# A nanobody against a DUF2141 domain from Gallionellaceae

A loop leucine, touched by several nanobody side chains at once, marked this largely hydrophobic site on a DUF2141 domain-containing protein from Gallionellaceae. The structures and outcomes described here were computed, and remain unverified by experiment.

Target sequence: MASILILLSQNCFADDSSGNLTIQVRGLLHERGQVIANLFREGDDVMQIEKAYLRTQGNISGNQTRLVFQNLKYGKYAVSVFHDGNGNGNLDHNLLSLPAEPLGFSNGFQLGLFSGLPSFEKLQFVFGPGADTIEITVK

Starting nanobody: QVQLVESGGGLVQAGGSLRLSCAASGFTSWLYILYWYRQAPGKEREWVAAILIGKDETEYADSVKGRFTISRDNAKNTVYLQMNSLKPEDTAVYYCYVRASRNYWGQGTQVTVSA

In silico complex, binder last:
Amino acid sequence: MASILILLSQNCFADDSSGNLTIQVRGLLHERGQVIANLFREGDDVMQIEKAYLRTQGNISGNQTRLVFQNLKYGKYAVSVFHDGNGNGNLDHNLLSLPAEPLGFSNGFQLGLFSGLPSFEKLQFVFGPGADTIEITVK
Amino acid sequence: QVQLVESGGGLVQAGGSLRLSCAASGFTSWLYILYWYRQAPGKEREWVAAILIGKDETEYADSVKGRFTISRDNAKNTVYLQMNSLKPEDTAVYYCYVRASRNYWGQGTQVTVSA
């Protein structure tokens, strides 16, 4: 009776449909605290930052910072950033307790009473091999 | 469930002041716009003031600029409308309205300004 040993090969291959998304954040007025970026996929509610697909953060140098989402599948995304000036890592989502923090959004969206609230459609951009860097200005 | 409850209305003489409150419960959002609207008898509902929560941006209708001020109390989850130098033309039901992922209306509070 011959026993067949099936070896499962686990190869670590580079995923050619993925890459690093770089977010260049500008418009920071000081170097205190950190910048947090929230990444959303199509279908996500960008107003619910606690349900972001991915989140990264970085320290500030020269009143700007660069944030990277590594090994991200190519596709459509939306990004929001905020300057966490106290460094606690949490937006205080408790309705009326938020300070007026600098905010930034992908696709050139600027928050205001007339431009309205962000949505995935307003913020969306395509991430791909020739389009792997976006710039977001916080205000 | 989300609830917006206005309070602070009442009867006041012209030239007087009132402070309205809009208290939110069951509502969580880091970013939203809160509007005050009013509706006088037989008239269409009209915008009065707005605040963008998440930034310090406010706007007022021309008819109330300099007399009305929006403020908020972070600890109480409440937005206020301070109404000074009240006129009989300010008599109306006042409503708060929130735009976020979804939109919500309060039930209103009556303000009556007597001559």
């Amino acid at each position: 009776m011959a026993s067949i040993l099936i070896l499962l090969s686990q190869n670590c291959f580079a995923d050619d449909s993925s890459g690093n998304l770089t977010i260049q954040v500008r418009g920071l007025l000081h170097e205190r605290g950190q910048v947090i970026a929230n990444l959303f996929r199509e279908g996500d509610d960008v107003m619910q930052i606690e349900k972001a697909y991915l989140r990264t953060q970085g320290n500030i140098s020269g009143n700007q910072t660069r944030l990277v989402f590594q090994n991200l599948k190519y596709g459509k995304y939306a990004v929001s950033v905020f300057h966490d000036g106290n460094g606690n890592g949490n937006l205080d989502h408790n309705l009326l307790s938020l300070p007026a923090e600098p905010l930034g959004f992908s696709n050139g969206f600027q928050l205001g009473l007339f431009s309205g609230l962000p949505s995935f459609e307003k913020l969306q951009f395509v991430f791909g091999p020739g389009a792997d860097t976006i710039e977001i200005t916080v205000k | 469930q989300v609830q917006l409850v206005e309070s602070g209305g009442g009867l006041v003489q012209a030239g007087g002041s009132l402070r309205l409150s809009c208290a939110a419960s069951g509502f969580t959002s880091w970013l939203y716009i809160l509007y005050w609207y009013r509706q006088a008898p037989g008239k269409e509902r009209e915008w009065v003031a707005a605040i963008l929560i998440g930034k310090d941006e406010t706007e007022y209708a021309d008819s109330v600029k300099g007399r009305f001020t929006i403020s908020r109390d972070n600890a109480k989850n409440t937005v206020y409308l301070q109404m000074n130098s009240l006129k009989p033309e300010d008599t109306a039901v006042y409503y708060c309205y929130v735009r976020a992922s979804r939109n919500y209306w309060g039930q209103g509070t009556q303000v009556t300004v007597s001559a």

Numbering runs sequentially along each chain, not by an antibody scheme. That leucine was the target's Leu113. Every swap was made in the nanobody, and each mutant was built on and compared with the baseline, the best design up to that point.

## Trp30→Gly/Ile53→Gly/Asp56→Gly

Trp30 in CDR1 hydrogen-bonded to the target's Met47 backbone and lay against Ile49, Leu103 and Phe105. In CDR2, Ile53 grazed target Leu96, and Asp56 had no lasting partner.

Predicted affinity fell sharply. The model could not place the mutant reliably. Losing the indole was a plausible cause, though three new glycines may also have loosened the loops.

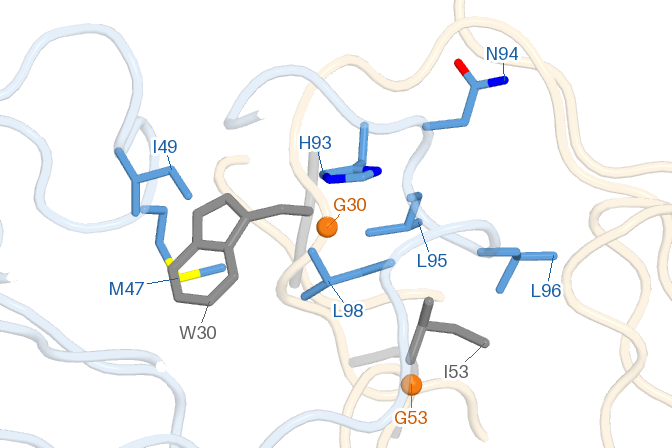
Trp30→Gly/Ile53→Gly near target Met47, Ile49 and Leu96, with old side chains gray, new ones orange and target residues blue. Dashes in these pictures mark polar contacts in a single prediction; the text follows the consensus of the predictions, so the two can differ.

## Arg99→Gln

Arg99 in CDR3 only brushed the target's Leu117.

The swap appeared to leave predicted affinity higher, and it entered the baseline. Gln99 touched Leu117 just as lightly, so the contacts did not explain the gain. A neutral side chain may have been easier to accommodate beside a leucine.

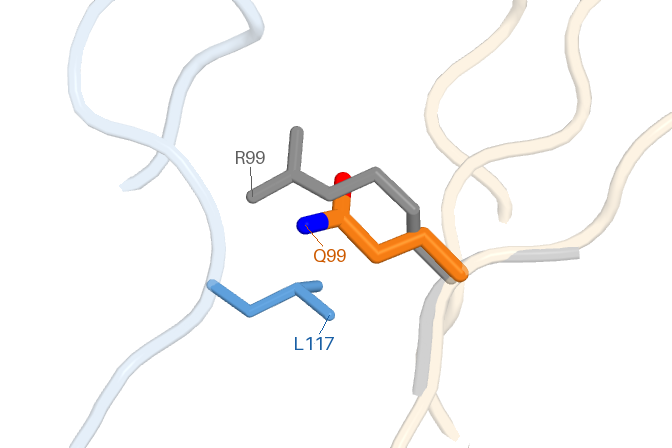
Arg99→Gln beside target Leu117.

## Gly54→Tyr/Lys55→Phe/Arg102→Asp

Gly54 in CDR2 skimmed the target's Pro99, Ala100 and Glu101, while Lys55 rested on Leu111. Arg102 in CDR3 had no regular contact.

Against the baseline, this mutant won on predicted binding, and all three swaps were kept. Tyr54 lay against target Leu91, Ala100, Leu103 and Leu111 and hydrogen-bonded to the Glu101 backbone. Phe55 stayed on Leu111, and Asp102 found no partner. Filling the space beside a glycine with an aromatic ring probably helped, although no swap was tested alone.

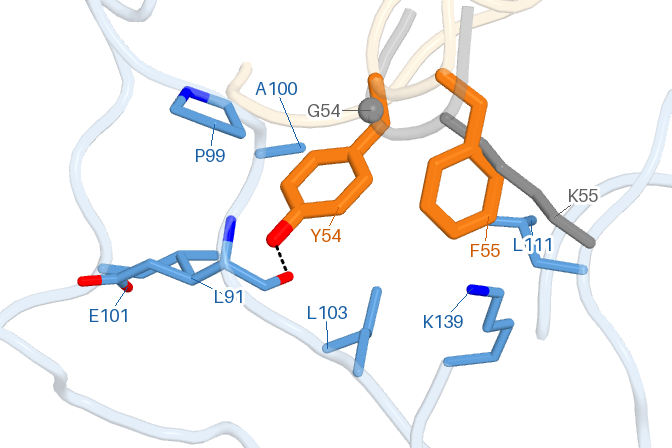
Gly54→Tyr/Lys55→Phe with target Ala100, Glu101, Leu103 and Leu111.

## Ala50→Gly/Ile51→Phe/Ile53→Asn

In CDR2, Ala50 sat against the target's Leu113, Ile51 grazed it, and Ile53 now had no consistent contact.

Computed affinity went up, and the trio joined the baseline. Gly50 and Phe51 only brushed Leu113, and Asn53 stayed clear. The new contacts lay elsewhere: nanobody Tyr35 met Leu113 and hydrogen-bonded to its backbone, and framework Trp47 reached target Phe114. Removing the methyl at position 50 may have let this target loop settle toward Tyr35. The gain came despite lost hydrogen bonds from nanobody Glu57 to the Leu113 backbone and from Ser101 to target Asp45.

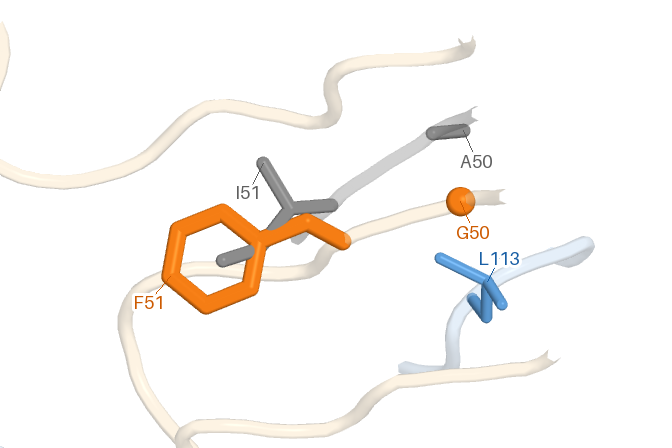
Ala50→Gly/Ile51→Phe beside target Leu113.

## Leu31→Pro

Leu31 in CDR1 nestled among the target's Met47, Leu111, Leu117 and Pro118.

Proline seemed to leave modelled affinity far lower. Pro31 kept only Leu111, while nanobody Tyr35 lost its packing on Leu113 and Gln99 its packing on Leu117. Proline probably could not span this hydrophobic cluster, and its constrained backbone may have distorted CDR1.

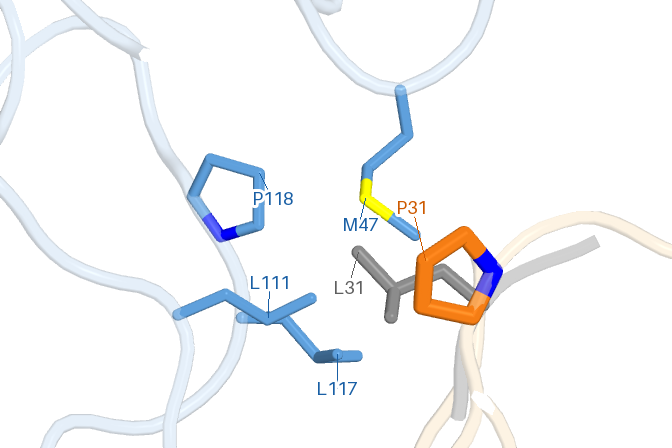
Leu31→Pro among target Met47, Leu111, Leu117 and Pro118.

## Tyr35→Phe/Leu52→Asn/Phe55→Trp

Tyr35 in CDR1 bonded to the target's Leu113 backbone and touched Leu113 and Phe114. Leu52 in CDR2 covered target Leu111, Gly112 and Leu113, and Phe55 lay against Leu111 and Lys139.

The mutant likely lost to the baseline on predicted binding. Phe35 kept the packing but, lacking a hydroxyl, not the hydrogen bond, and Asn52 merely grazed Leu113. Trp55 added target Leu103 and a bond to the Lys139 backbone, apparently too little to offset the weakened hold on Leu113.

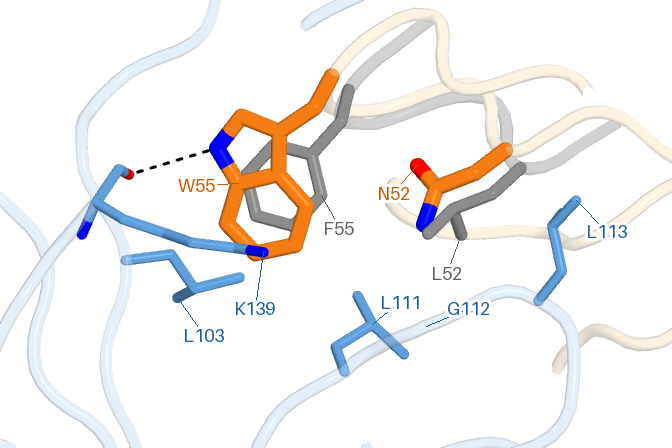
Phe55→Trp/Leu52→Asn with target Leu103, Leu111, Leu113 and Lys139.

## Tyr54→Gly/Phe55→Leu/Gln99→Lys

Tyr54 lay on the target's Ala100, Glu101 and Leu103 and bonded to the Glu101 backbone. Phe55 touched Leu111 and Lys139, and Gln99 now rested on Leu117.

Predicted affinity dropped steeply. Gly54 barely reached Ala100 and Glu101, Leu55 traded Lys139 for Leu103, and Lys99 only skimmed Gly116 and Leu117. The nanobody shifted, making contacts at target Leu96 and Ser97. The swaps approximately undid earlier favorable ones, so lost aromatic packing and the restored positive charge may both have mattered.

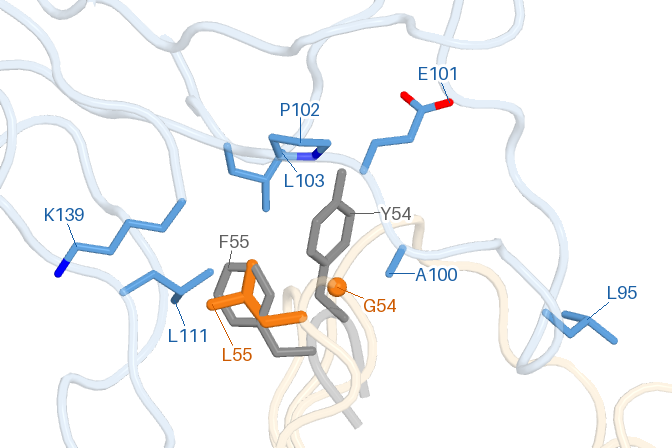
Tyr54→Gly/Phe55→Leu near target Ala100, Glu101, Leu103, Leu111 and Lys139.

## Gly50→Leu/Phe55→Tyr/Glu59→Val

In CDR2, Gly50 brushed the target's Leu113, Phe55 touched Leu111 and Lys139, and Glu59 lay against Leu113 and Phe114.

These swaps appeared to lower computed affinity. Leu50 and Val59 both met Leu113 and Phe114, and Tyr55 added a bond to the Lys139 backbone. However, nanobody Tyr35 lost both its packing and its hydrogen bond at Leu113, and Gln99 slipped from Leu117. Bulk at position 50 may have crowded out Tyr35, consistent with Tyr35 having engaged when glycine arrived.

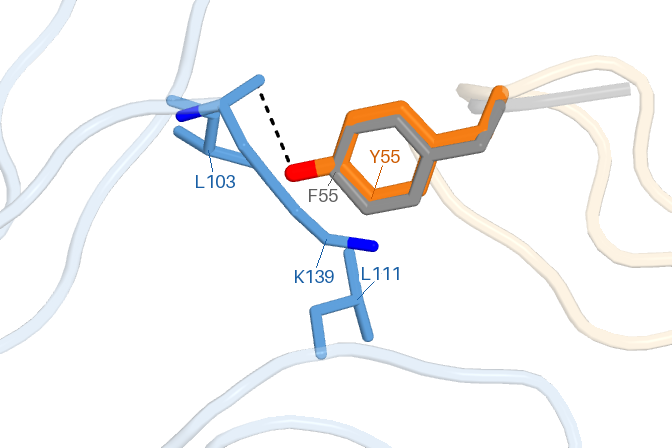
Phe55→Tyr with target Leu103, Leu111 and Lys139.

## Trp30→Leu/Phe51→Leu/Leu52→Glu

Trp30 bonded to the target's Met47 backbone and touched Met47, Ile49, Leu95 and Leu103. Phe51 grazed Leu113, and Leu52 covered Leu111 through Leu113.

Against the baseline, the mutant lost heavily on predicted binding. Leu30 moved to target Leu91 and His93 with no hydrogen bond, and nanobody Leu31 let go of Leu111 and Leu117. Leu51 still grazed Leu113. Glu52 kept its predecessor's contacts but put a carboxylate against hydrophobic residues. Either that charge or the missing indole could have accounted for the loss.

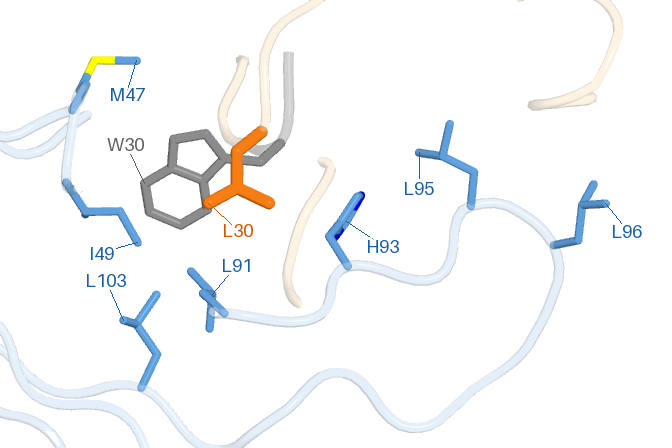
Trp30→Leu near target Met47, Ile49, Leu91, His93, Leu95 and Leu103.

## Phe51→Tyr

Phe51 made only glancing contact with the target's Leu113.

Modelled affinity was essentially flat, and the baseline kept phenylalanine. Tyr51 touched Leu113 just as faintly, suggesting that the added hydroxyl had little to engage.

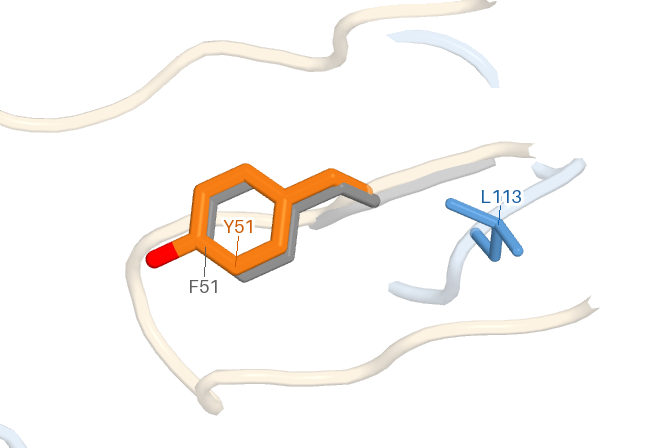
Phe51→Tyr beside target Leu113.

## Leu52→His

Leu52 lay across the target's Leu111, Gly112 and Leu113.

Histidine seemed to leave predicted affinity much lower. His52 kept Leu111 and Gly112 but lost Leu113, while nanobody Glu57 came off Leu113 and Glu59 off Phe114. A flat, polar ring was probably a poor substitute for a branched hydrocarbon between two leucines.

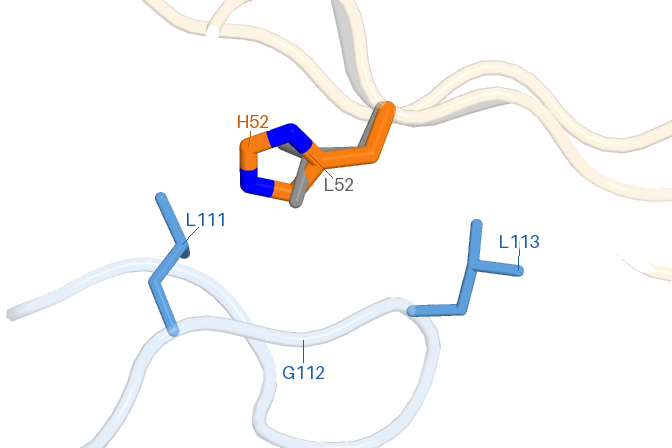
Leu52→His against target Leu111, Gly112 and Leu113.

## Phe51→Leu

Phe51 sat at the fringe of the interface, just within reach of target Leu113.

The mutant roughly tied with the baseline on predicted binding and was not adopted. Leu51 made the same light contact. This position evidently did not need a ring, which made it an unlikely culprit in the Trp30→Leu/Phe51→Leu/Leu52→Glu mutant.

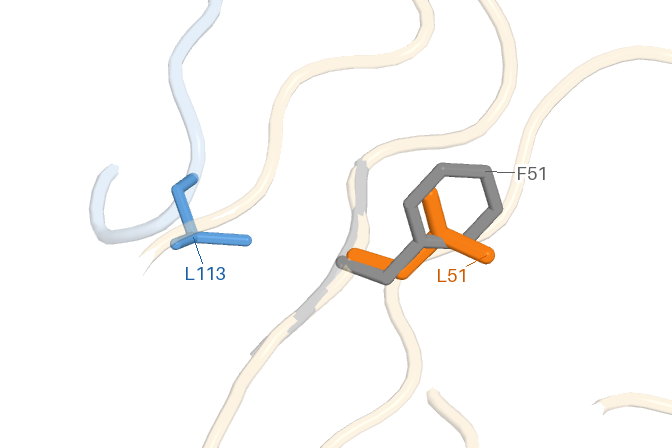
Phe51→Leu beside target Leu113.

## Tyr35→Lys/Leu52→Phe/Phe55→His

Tyr35 held the target's Leu113 backbone and touched Leu113 and Phe114. Leu52 spanned Leu111 through Leu113, and Phe55 met Leu111 and Lys139.

Computed affinity went down. Lys35 only brushed Leu113, and His55 only Lys139, although Phe52 kept the old contacts and added Leu117. Nanobody Tyr54 exchanged its Glu101 backbone bond for one to Lys139, and Glu57 regained its bond to Leu113. Lost packing at positions 35 and 55 probably outweighed the additions.

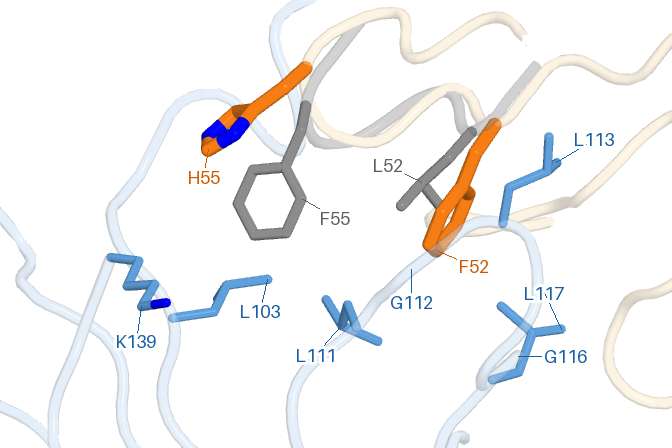
Leu52→Phe/Phe55→His with target Leu111, Leu113, Leu117 and Lys139.

## Tyr54→Arg/Glu57→Lys/Thr58→Trp

In CDR2, Tyr54 lay on the target's Ala100, Glu101 and Leu103, with its bond to the Glu101 backbone. Glu57 rested on Leu113, and Thr58 grazed it.

The swaps appeared to leave modelled affinity far lower. Arg54 made only faint contacts, even with the oppositely charged Glu101, and neither Lys57 nor Trp58 held the target. Nanobody Leu52 also lost Leu113, and Phe55 lost Lys139. Much of CDR2 seemed to have loosened, with no single swap clearly responsible.

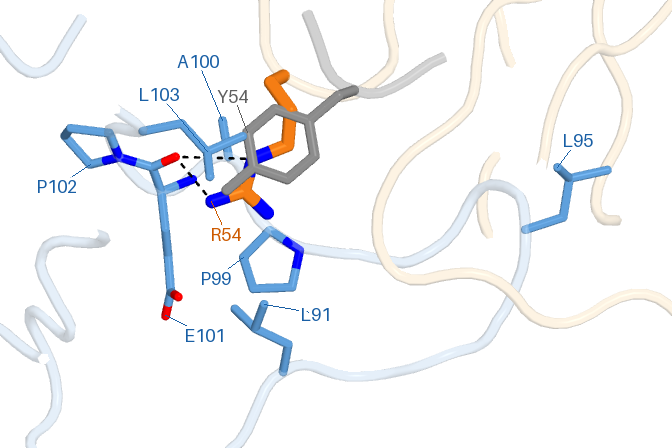
Tyr54→Arg near target Leu91, Ala100, Glu101 and Leu103.

## Leu31→Trp/Tyr54→Trp/Glu59→Val

Leu31 touched the target's Met47, Leu111, Leu117 and Pro118. Tyr54 engaged Ala100, Glu101 and Leu103, and Glu59 met Leu113 and Phe114.

Against the baseline, this mutant lost by a wide margin on predicted binding. Trp31 lay on Met47, Ile49 and Leu103, apparently displacing nanobody Trp30, which lost Ile49 and its Met47 bond. Trp54 kept only Leu103, and Val59 only Leu113. The larger rings probably fitted poorly where leucine and tyrosine had sat.

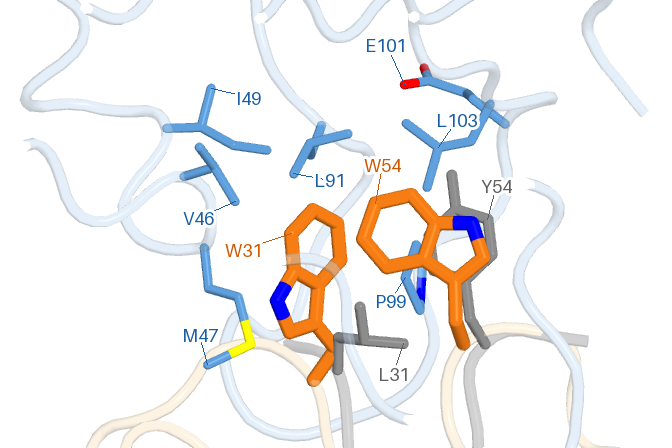
Tyr54→Trp/Leu31→Trp with target Met47, Ile49, Glu101 and Leu103.

## What this target wants from a binder

The best design carried Ala50→Gly/Ile51→Phe/Ile53→Asn/Gly54→Tyr/Lys55→Phe/Arg99→Gln/Arg102→Asp. It was predicted to bind far better than the starting nanobody, with a confidently modelled interface.

Final sequence: QVQLVESGGGLVQAGGSLRLSCAASGFTSWLYILYWYRQAPGKEREWVAGFLNYFDETEYADSVKGRFTISRDNAKNTVYLQMNSLKPEDTAVYYCYVQASDNYWGQGTQVTVSA

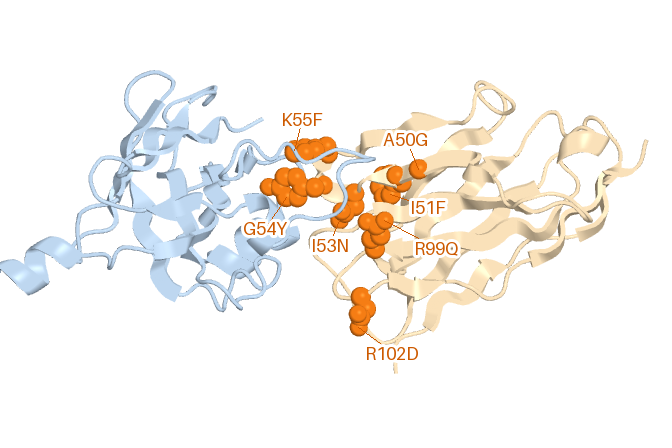
The final complex, with the target pale blue, the nanobody pale orange and side chains that differ from the start as orange spheres.

The predictions favored close hydrophobic packing, secured by hydrogen bonds to the target's backbone at Met47, Glu101 and Leu113. The nanobody supplied those bonds through Trp30, Tyr54 and Tyr35, each pairing an aromatic ring with a polar group. The clearest single-swap evidence supported leucine at position 31, in the cluster around target Leu111 and Leu117, and at position 52, across target Leu111 through Leu113.

Evidence from combined swaps favored glycine at nanobody position 50, apparently leaving room for Tyr35, and phenylalanine at 55 against target Leu111. Nanobody Ile33, Trp47, Glu57 and Glu59 completed the cover of target Leu113 and Phe114. Neutral glutamine was preferred to arginine at 99, while position 51 accepted phenylalanine, tyrosine or leucine about equally.

The predictions argued against proline at 31 and histidine at 52. Less directly, they discouraged shrinking Trp30, replacing Tyr35 or Tyr54, adding bulk at 31 or 50, and putting other polar side chains at 52. New contacts at target Lys139 never rescued a mutant that had weakened the hold on Leu113.